# A nanobody on the helical face of a LysR regulator

The surface this nanobody covers is mostly helical: a patch of nonpolar side chains with a glutamate and a lysine among them, and a histidine on a neighbouring loop. It belongs to a LysR family HTH-type transcriptional regulator from Staphylococcus. All structures and binding effects here come from computer prediction, not laboratory measurement.

Target: MKIIQLEYFLAIVKYNSFTKAAQFLHISQPSLTATIKKMEADLGYDLFTRSTKDIKITEKGIQFYRYASELVSTISIHDGKNV

Starting nanobody: QVQLQESGGGLVQAGGSLRLSCAASGSLSSMFLMGWYRQAPGKEREFVAAILGSGSTNYADSVKGRFTISRDNAKNTVYLQMNSLKPEDTAVYYCAVIPYGDILKDYWGQGTQVTVSS

Co-folded model of the target and the binder:
Amino acid sequence: MKIIQLEYFLAIVKYNSFTKAAQFLHISQPSLTATIKKMEADLGYDLFTRSTKDIKITEKGIQFYRYASELVSTISIHDGKNV
Amino acid sequence: QVQLQESGGGLVQAGGSLRLSCAASGSLSSMFLMGWYRQAPGKEREFVAAILGSGSTNYADSVKGRFTISRDNAKNTVYLQMNSLKPEDTAVYYCAVIPYGDILKDYWGQGTQVTVSS
């Protein structure tokens, strides 16, 4: 998992919207969606529900957010590579 | 909690360059985002540039190719190199940061004036 994938996930959590997160990140929404799908495939579970309008973080998504937030808060991130 | 110290603003002739700096202190976590916004008199605050902890950068269309954002994670400091300045770049420039430990909390600097004379 790359740190950029985590950052895209955190932006969606912050804005509660793929559209707003993509705007904040200045990337296309399809690119953001593809990144999240790859992340979920690598994890083996969904982080968000699949709706055309309404996004909802899953229970696994909440657990992942808490874990990732603790991990990142204790690790110095340098040059945008893997955590 | 997070405290921001901006510097590097001033008066410059059109075509000139300035480098803004913003040091963040008081955070227990590294920064998810460090960035710059600006506000001209009578206008809304607008996005200029941001850099993520990953090093990924994003720029407003109006500054692409002229401005470069960078960060020094050891100093917890973000920089904005502004080249080929235009009178339209005249504004108060604000530093903004979002720590990984609290992504819902945005921290803002006091702003530094940049004035570009024609």
């Amino acid at each position: 998992m790359k740190i950029i994938q985590l950052e895209y996930f955190l932006a969606i959590v912050k804005y509660n919207s793929f559209t707003k997160a993509a705007q904040f990140l200045h990337i296309s929404q399809p690119s953001l969606t593809a990144t999240i799908k790859k992340m979920e495939a690598d994890l083996g579970y969904d982080l968000f529900t699949r709706s055309t309008k309404d996004i909802k973080i899953t229970e696994k998504g909440i657990q992942f957010y808490r874990y990732a937030s603790e991990l990142v808060s204790t690790i110095s991130i340098h040059d945008g590579k893997n955590v | 909690q997070v405290q921001l110290q901006e510097s590097g603003g001033g008066l410059v002739q059109a075509g000139g360059s300035l480098r803004l700096s913003c040091a963040a202190s008081g955070s227990l976590s590294s920064m998810f985002l460090m960035g710059w916004y600006r506000q001209a008199p009578g206008k809304e605050r607008e996005f200029v540039a941001a850099i993520l902890g990953s090093g990924s950068t994003n720029y407003a269309d109006s500054v692409k190719g002229r401005f470069t954002i960078s960060r020094d994670n050891a100093k917890n400091t973000v920089y904005l190199q502004m080249n080929s300045l235009k009178p339209e770049d005249t504004a108060v420039y604000y530093c903004a940061v979002i720590p990984y430990g609290d992504i819902l909390k945005d921290y803002w600097g006091q702003g530094t004036q940049v004035t570009v004379s024609s």

Numbering is sequential along each chain, without an antibody numbering scheme. Substitutions are always in the binder, and each variant is built on and compared with the current lead, initially the starting nanobody.

## CDR2 and the CDR3 salt bridge

Q: How does L28I/L52W affect recognition of the target?

A: Predicted recognition suffers badly, and no reliable pose emerges. In CDR1, Leu28 has no steady target contact, while Leu52 in CDR2 rests against target Glu7. Tryptophan may be too bulky there, but the two substitutions cannot be separated.

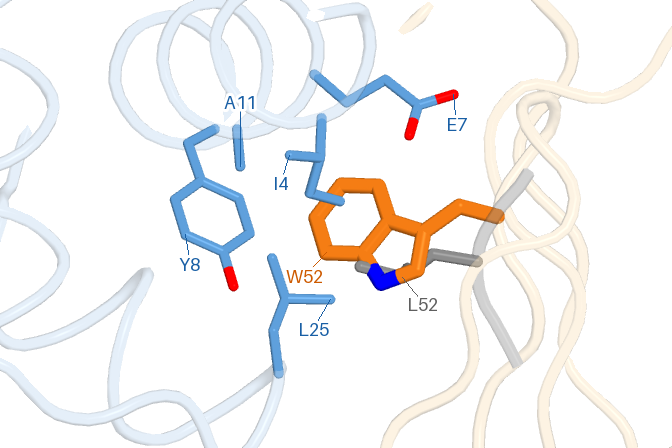
L52W near target Ile4, Glu7, Ala11 and Leu25, with the old side chain gray, the new one orange and target residues blue. Only one of the repeated predictions is pictured each time, with dashes for its possible hydrogen bonds; the description keeps to bonds found in a majority of the models.

Q: Suppose the current lead acquires N58S: which way does binding move?

A: Sharply downward, the model predicts, with no dependable placement. The binder's Asn58 hydrogen-bonds to the backbone of target Leu25 and lies against target His26. In this setting, the shorter serine may not reach well enough.

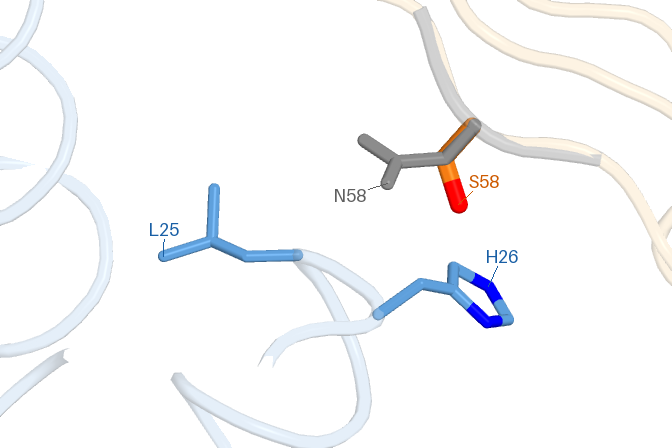
N58S laid onto the earlier pose, beside target Leu25 and His26.

Q: Is the D106N variant expected to keep, gain or lose binding?

A: It is expected to lose a great deal. Asp106 in CDR3 forms a salt bridge with target Lys14. Asparagine has nearly the same shape but no charge, and the pose becomes uncertain, which suggests that the charge matters.

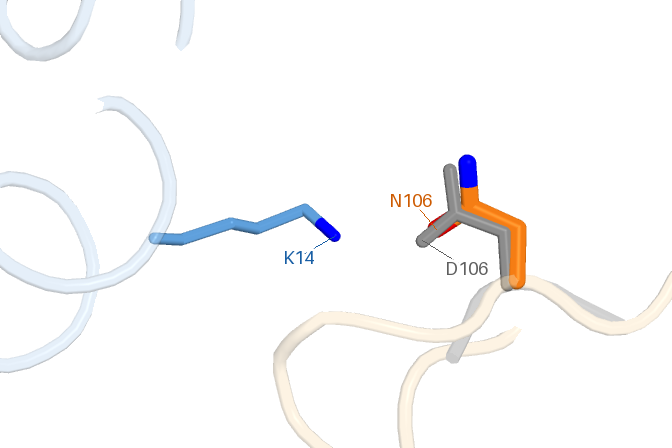
D106N laid onto the earlier pose, beside target Lys14.

## The helical face under CDR1 and CDR3

Q: Which bin fits L28F/F32Q: stronger binder, weaker binder or no change?

A: Much weaker, by prediction, and without a settled pose. The binder's Phe32 covers target Glu7, Leu10, Ala11 and Phe24. Polar glutamine probably suits that largely oily patch poorly, though the substitution at Leu28 could also contribute.

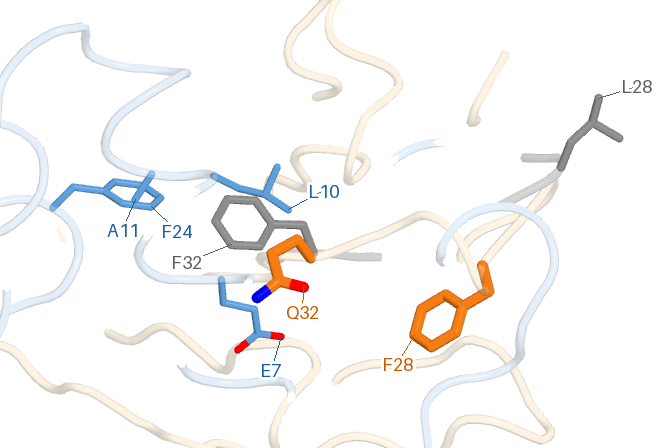
F32Q and L28F laid onto the earlier pose, with target Glu7, Leu10, Ala11 and Phe24.

Q: What does S30G/L104F do to recognition?

A: Predicted recognition improves greatly, and this variant becomes the current lead. In CDR3, Leu104 meets only target Lys14, whereas phenylalanine also reaches target Val13. CDR1 position 30 merely grazes the target, at Val72 before and Ser76 after.

The pose shifts too: binder Leu52 gains target Leu25, binder Ser54 gains target Ile3, and binder Ile103 loses target Tyr65. Broader nonpolar coverage by the ring is a plausible cause, but glycine's flexibility may share the credit.

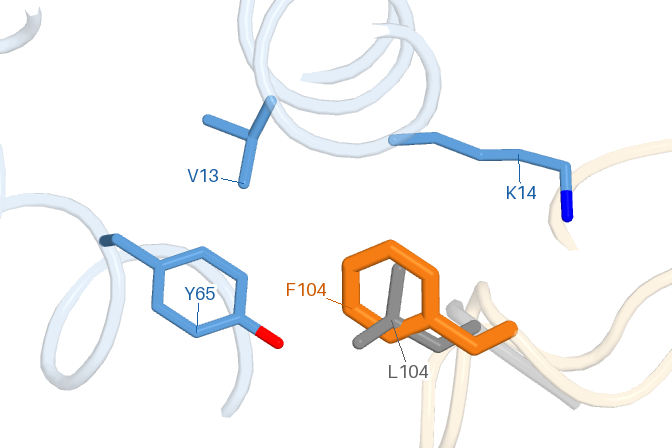
L104F with target Val13, Lys14 and Tyr65.

Q: If the current lead takes on Y100K, where does binding go?

A: Steeply down in the prediction, and the binder finds no convincing position. Tyr100 in CDR3 hydrogen-bonds to target Glu7 and presses against that residue, Leu10 and Val72. Lysine could in principle pair with the glutamate, but apparently cannot replace a broad ring with a hydroxyl tip.

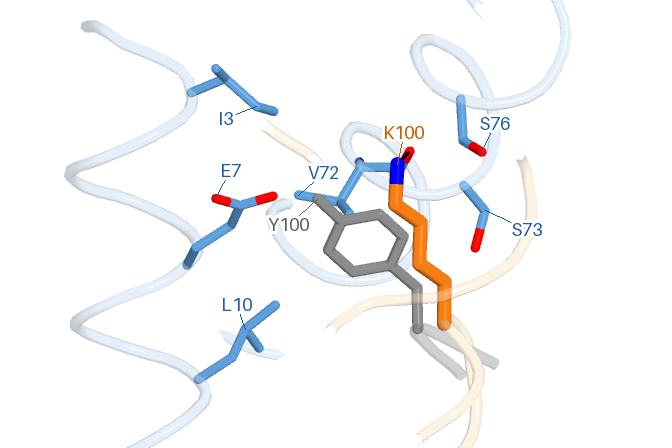
Y100K near target Glu7, Leu10 and Val72.

Q: Should we expect F32L/F104V to keep, gain or lose binding?

A: A heavy loss is predicted, with no trustworthy pose. Both binder sites stay nonpolar but shrink, so they probably cover less of target Leu10, Ala11 and Phe24 at position 32, and of target Val13 and Lys14 at position 104. Either could be responsible.

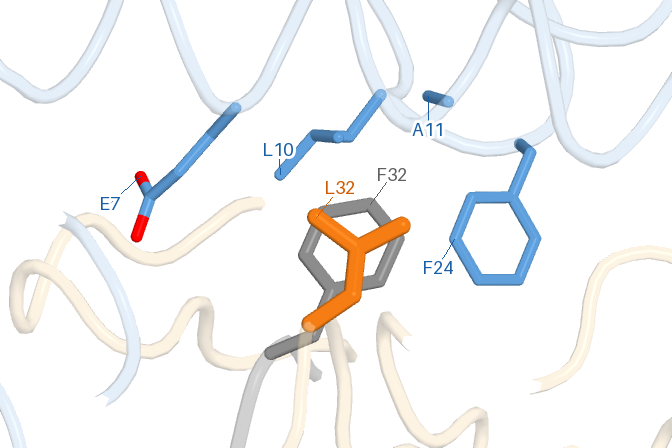
F32L with target Glu7, Leu10, Ala11 and Phe24.

## Around the target's glutamate and lysine

Q: Is G53H/Y100H a stronger binder, a weaker one or unchanged?

A: It is modelled as far weaker, and its placement is unresolved. Gly53 in CDR2 offers a backbone hydrogen bond to target Glu7, which a side chain might crowd. Histidine at binder position 100 is shorter and more polar than tyrosine, so both substitutions may disturb the same glutamate.

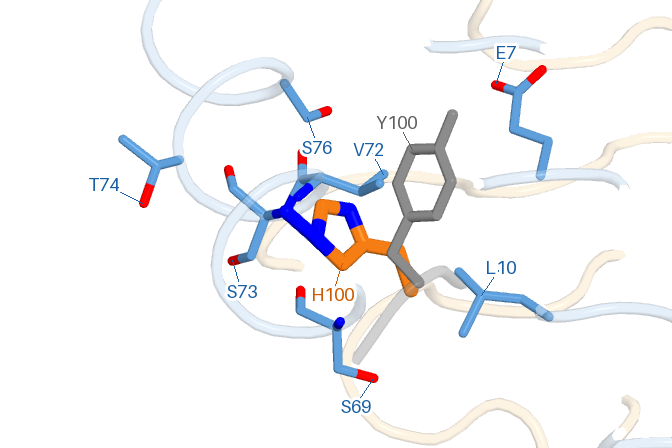
Y100H near target Glu7, Leu10, Val72 and Ser73.

Q: How does recognition respond to S54I/D106W?

A: It suffers severely in the model, which offers no firm pose. Binder Ser54 sits against target Ile3 and Ile4 and hydrogen-bonds to target Glu7 through both backbone and side chain. Isoleucine lacks the hydroxyl, and tryptophan at 106 cannot form the salt bridge to target Lys14. Removing that charge alone was already costly in the starting design.

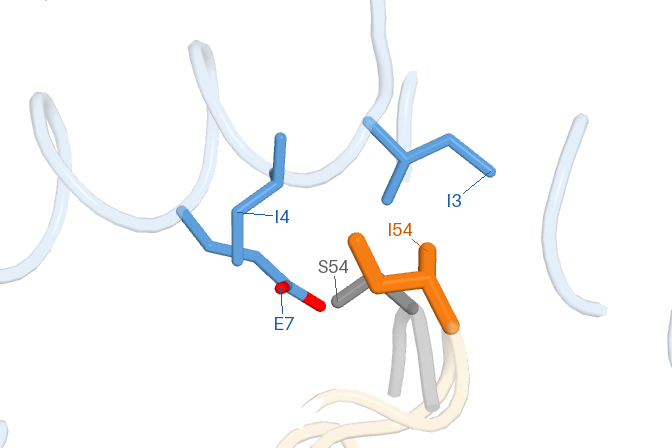
S54I laid onto the earlier pose, with target Ile3, Ile4 and Glu7.

Q: Give the current lead F32L/I103R, and which way does binding move?

A: Far downward, the prediction says, with the pose left in doubt. Ile103 in CDR3 nestles against target Leu10, Val13 and Lys14, and its backbone hydrogen-bonds to that lysine. Arginine brings positive charge to a nonpolar spot beside another positive charge, a likely mismatch, although losing the binder's Phe32 ring may matter as much.

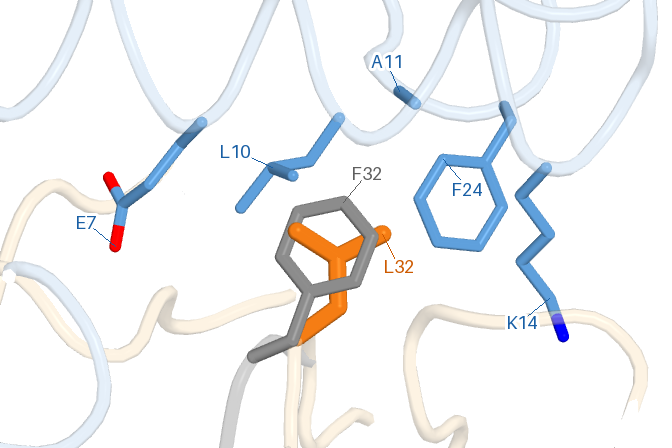
F32L with target Glu7, Leu10, Ala11, Lys14 and Phe24.

## The histidine loop and the aromatic contacts

Q: Does N58S/G101S stand to keep, gain or lose binding?

A: It is predicted to gain, and becomes the current lead. Binder Ser58 still touches target His26 but lacks asparagine's hydrogen bond to the target Leu25 backbone, and binder Leu52 also loses Leu25. CDR3 position 101 only brushes target Ser73, as either glycine or serine.

These contacts do not explain the gain. N58S alone fared very poorly in the starting design, so its effect seems to depend on Ser101, the intervening S30G/L104F, or both.

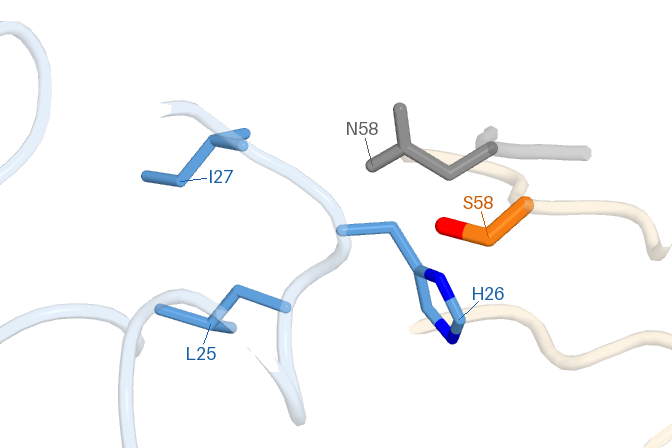
N58S with target Leu25, His26 and Ile27.

Q: Where does F32N belong: stronger, weaker or unchanged?

A: Among the much weaker predicted binders. Asparagine keeps none of the ring's contacts with target Glu7, Leu10, Ala11 and Phe24. The pose shifts, bringing binder Met31 against target Ile3 and Ile75 and into a backbone hydrogen bond with target Val72, without making up the loss. This lone substitution is the clearest evidence that the binder's Phe32 is an anchor.

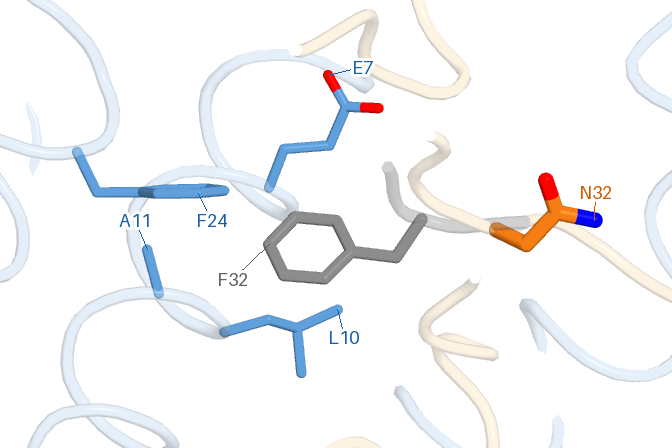
F32N with target Glu7, Leu10, Ala11 and Phe24.

Q: What effect does L33Y have on recognition?

A: Modelled recognition improves, making this the current lead. CDR1 position 33 meets target Phe24 both before and after, but tyrosine offers it an aromatic partner. Binder Leu52 regains target Leu25 and binder Ile103 regains target Tyr65, so the ring may help seat the whole interface.

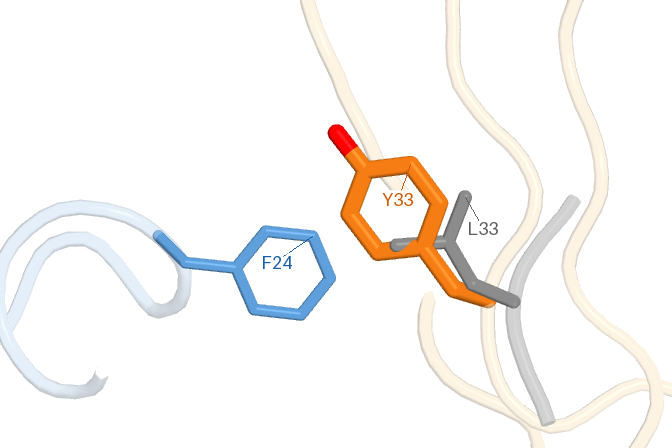
L33Y beside target Phe24.

Q: With F32L/Y100D added, in which direction does binding go?

A: Strongly downward by computation, and no credible pose remains. The binder loses both rings that cover target Glu7 and Leu10. Aspartate also puts a negative charge where tyrosine hydrogen-bonds to the glutamate, probably adding repulsion to the lost packing.

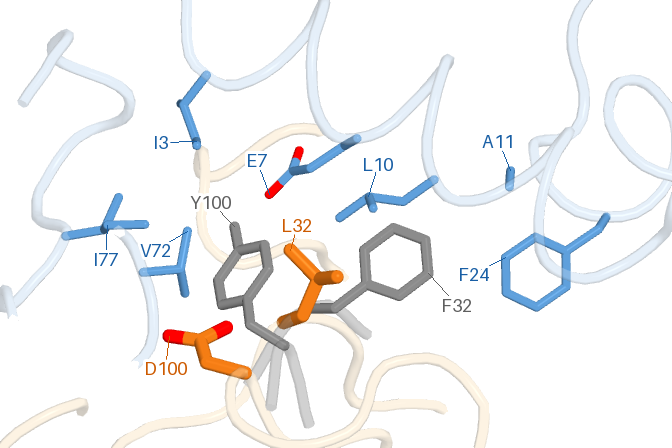
Y100D and F32L laid onto the earlier pose, with target Glu7, Leu10, Ala11, Phe24 and Val72.

Q: Is S58A/S101G likely to keep, gain or lose binding?

A: It is predicted to lose binding, though not drastically. In the current lead, Ser58 does hydrogen-bond to the backbone of target Leu25; alanine keeps only the contact with target His26. Glycine at binder position 101 gives up the faint touch on target Ser73. Either missing hydroxyl could account for the decline.

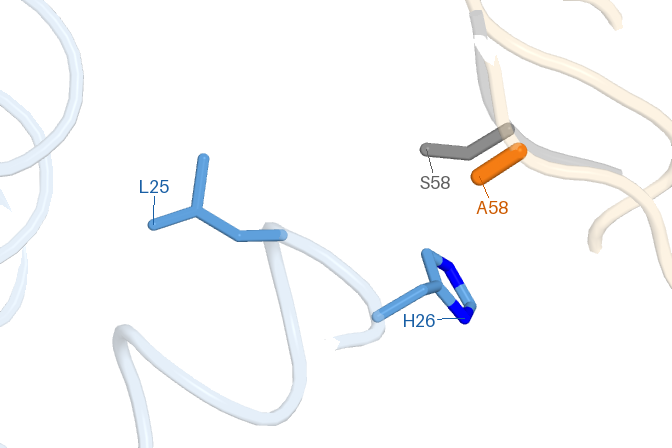
S58A with target Leu25 and His26.

Q: Stronger, weaker or no change: how does Y100K/F104L sort?

A: Far weaker, as predicted binding goes. Binder Lys100 keeps only target Val72, forming no salt bridge with target Glu7, and binder Leu104 holds target Lys14 but not Val13. The binder's Phe32 also loses target Ala11, and its Ile103 stops packing against target Val13 and Lys14. Removing the two rings appears to loosen their neighbours as well.

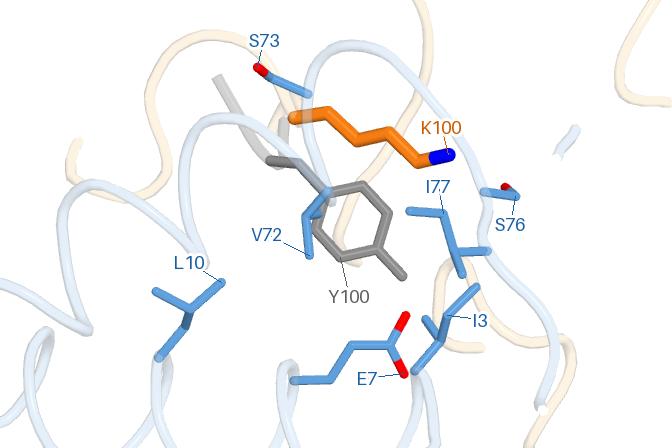
Y100K near target Glu7, Leu10, Val72 and Ser76.

## The whole interface

The best design carries S30G/L33Y/N58S/G101S/L104F. Its interface is modelled with confidence, and its predicted binding is far better than that of the starting nanobody.

Final nanobody: QVQLQESGGGLVQAGGSLRLSCAASGSLSGMFYMGWYRQAPGKEREFVAAILGSGSTSYADSVKGRFTISRDNAKNTVYLQMNSLKPEDTAVYYCAVIPYSDIFKDYWGQGTQVTVSS

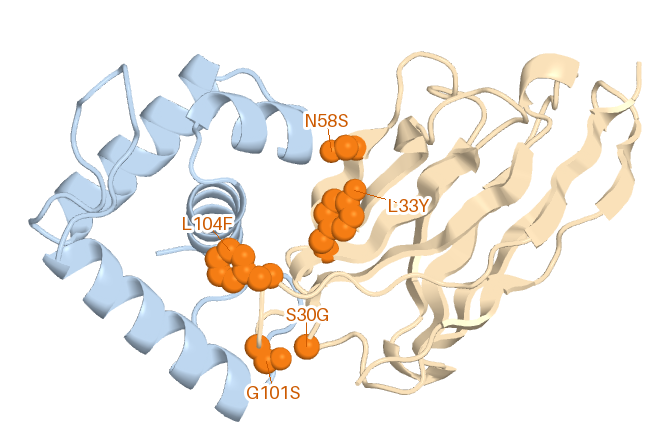
The final complex, with the target pale blue, the binder pale orange and side chains that differ from the start as orange spheres.

The predictions favor aromatic rings over this target's nonpolar face: binder Phe32 on target Leu10, Ala11 and Phe24, Tyr33 beside target Phe24, and Tyr100 across target Glu7, Leu10 and Val72. Phe104 on target Val13 and Lys14 also looks useful, though it was never tested alone, and Ile103 supplies nonpolar bulk nearby.

They also favor specific partners for the polar groups. Target Glu7 takes hydrogen bonds from binder Gly53, Ser54 and Tyr100, and target Lys14 pairs with the negative charge of Asp106. Binder Ser58 suits the target's Leu25 backbone and His26, but is supported only alongside Gly30, Ser101 and Phe104.

The clearest things to avoid are a small polar residue at binder position 32, lysine at 100 and loss of the charge at 106. Added bulk at 52 to 54, arginine at 103 and smaller nonpolar residues at 32 or 104 also look unfavorable, although that evidence comes only from paired substitutions.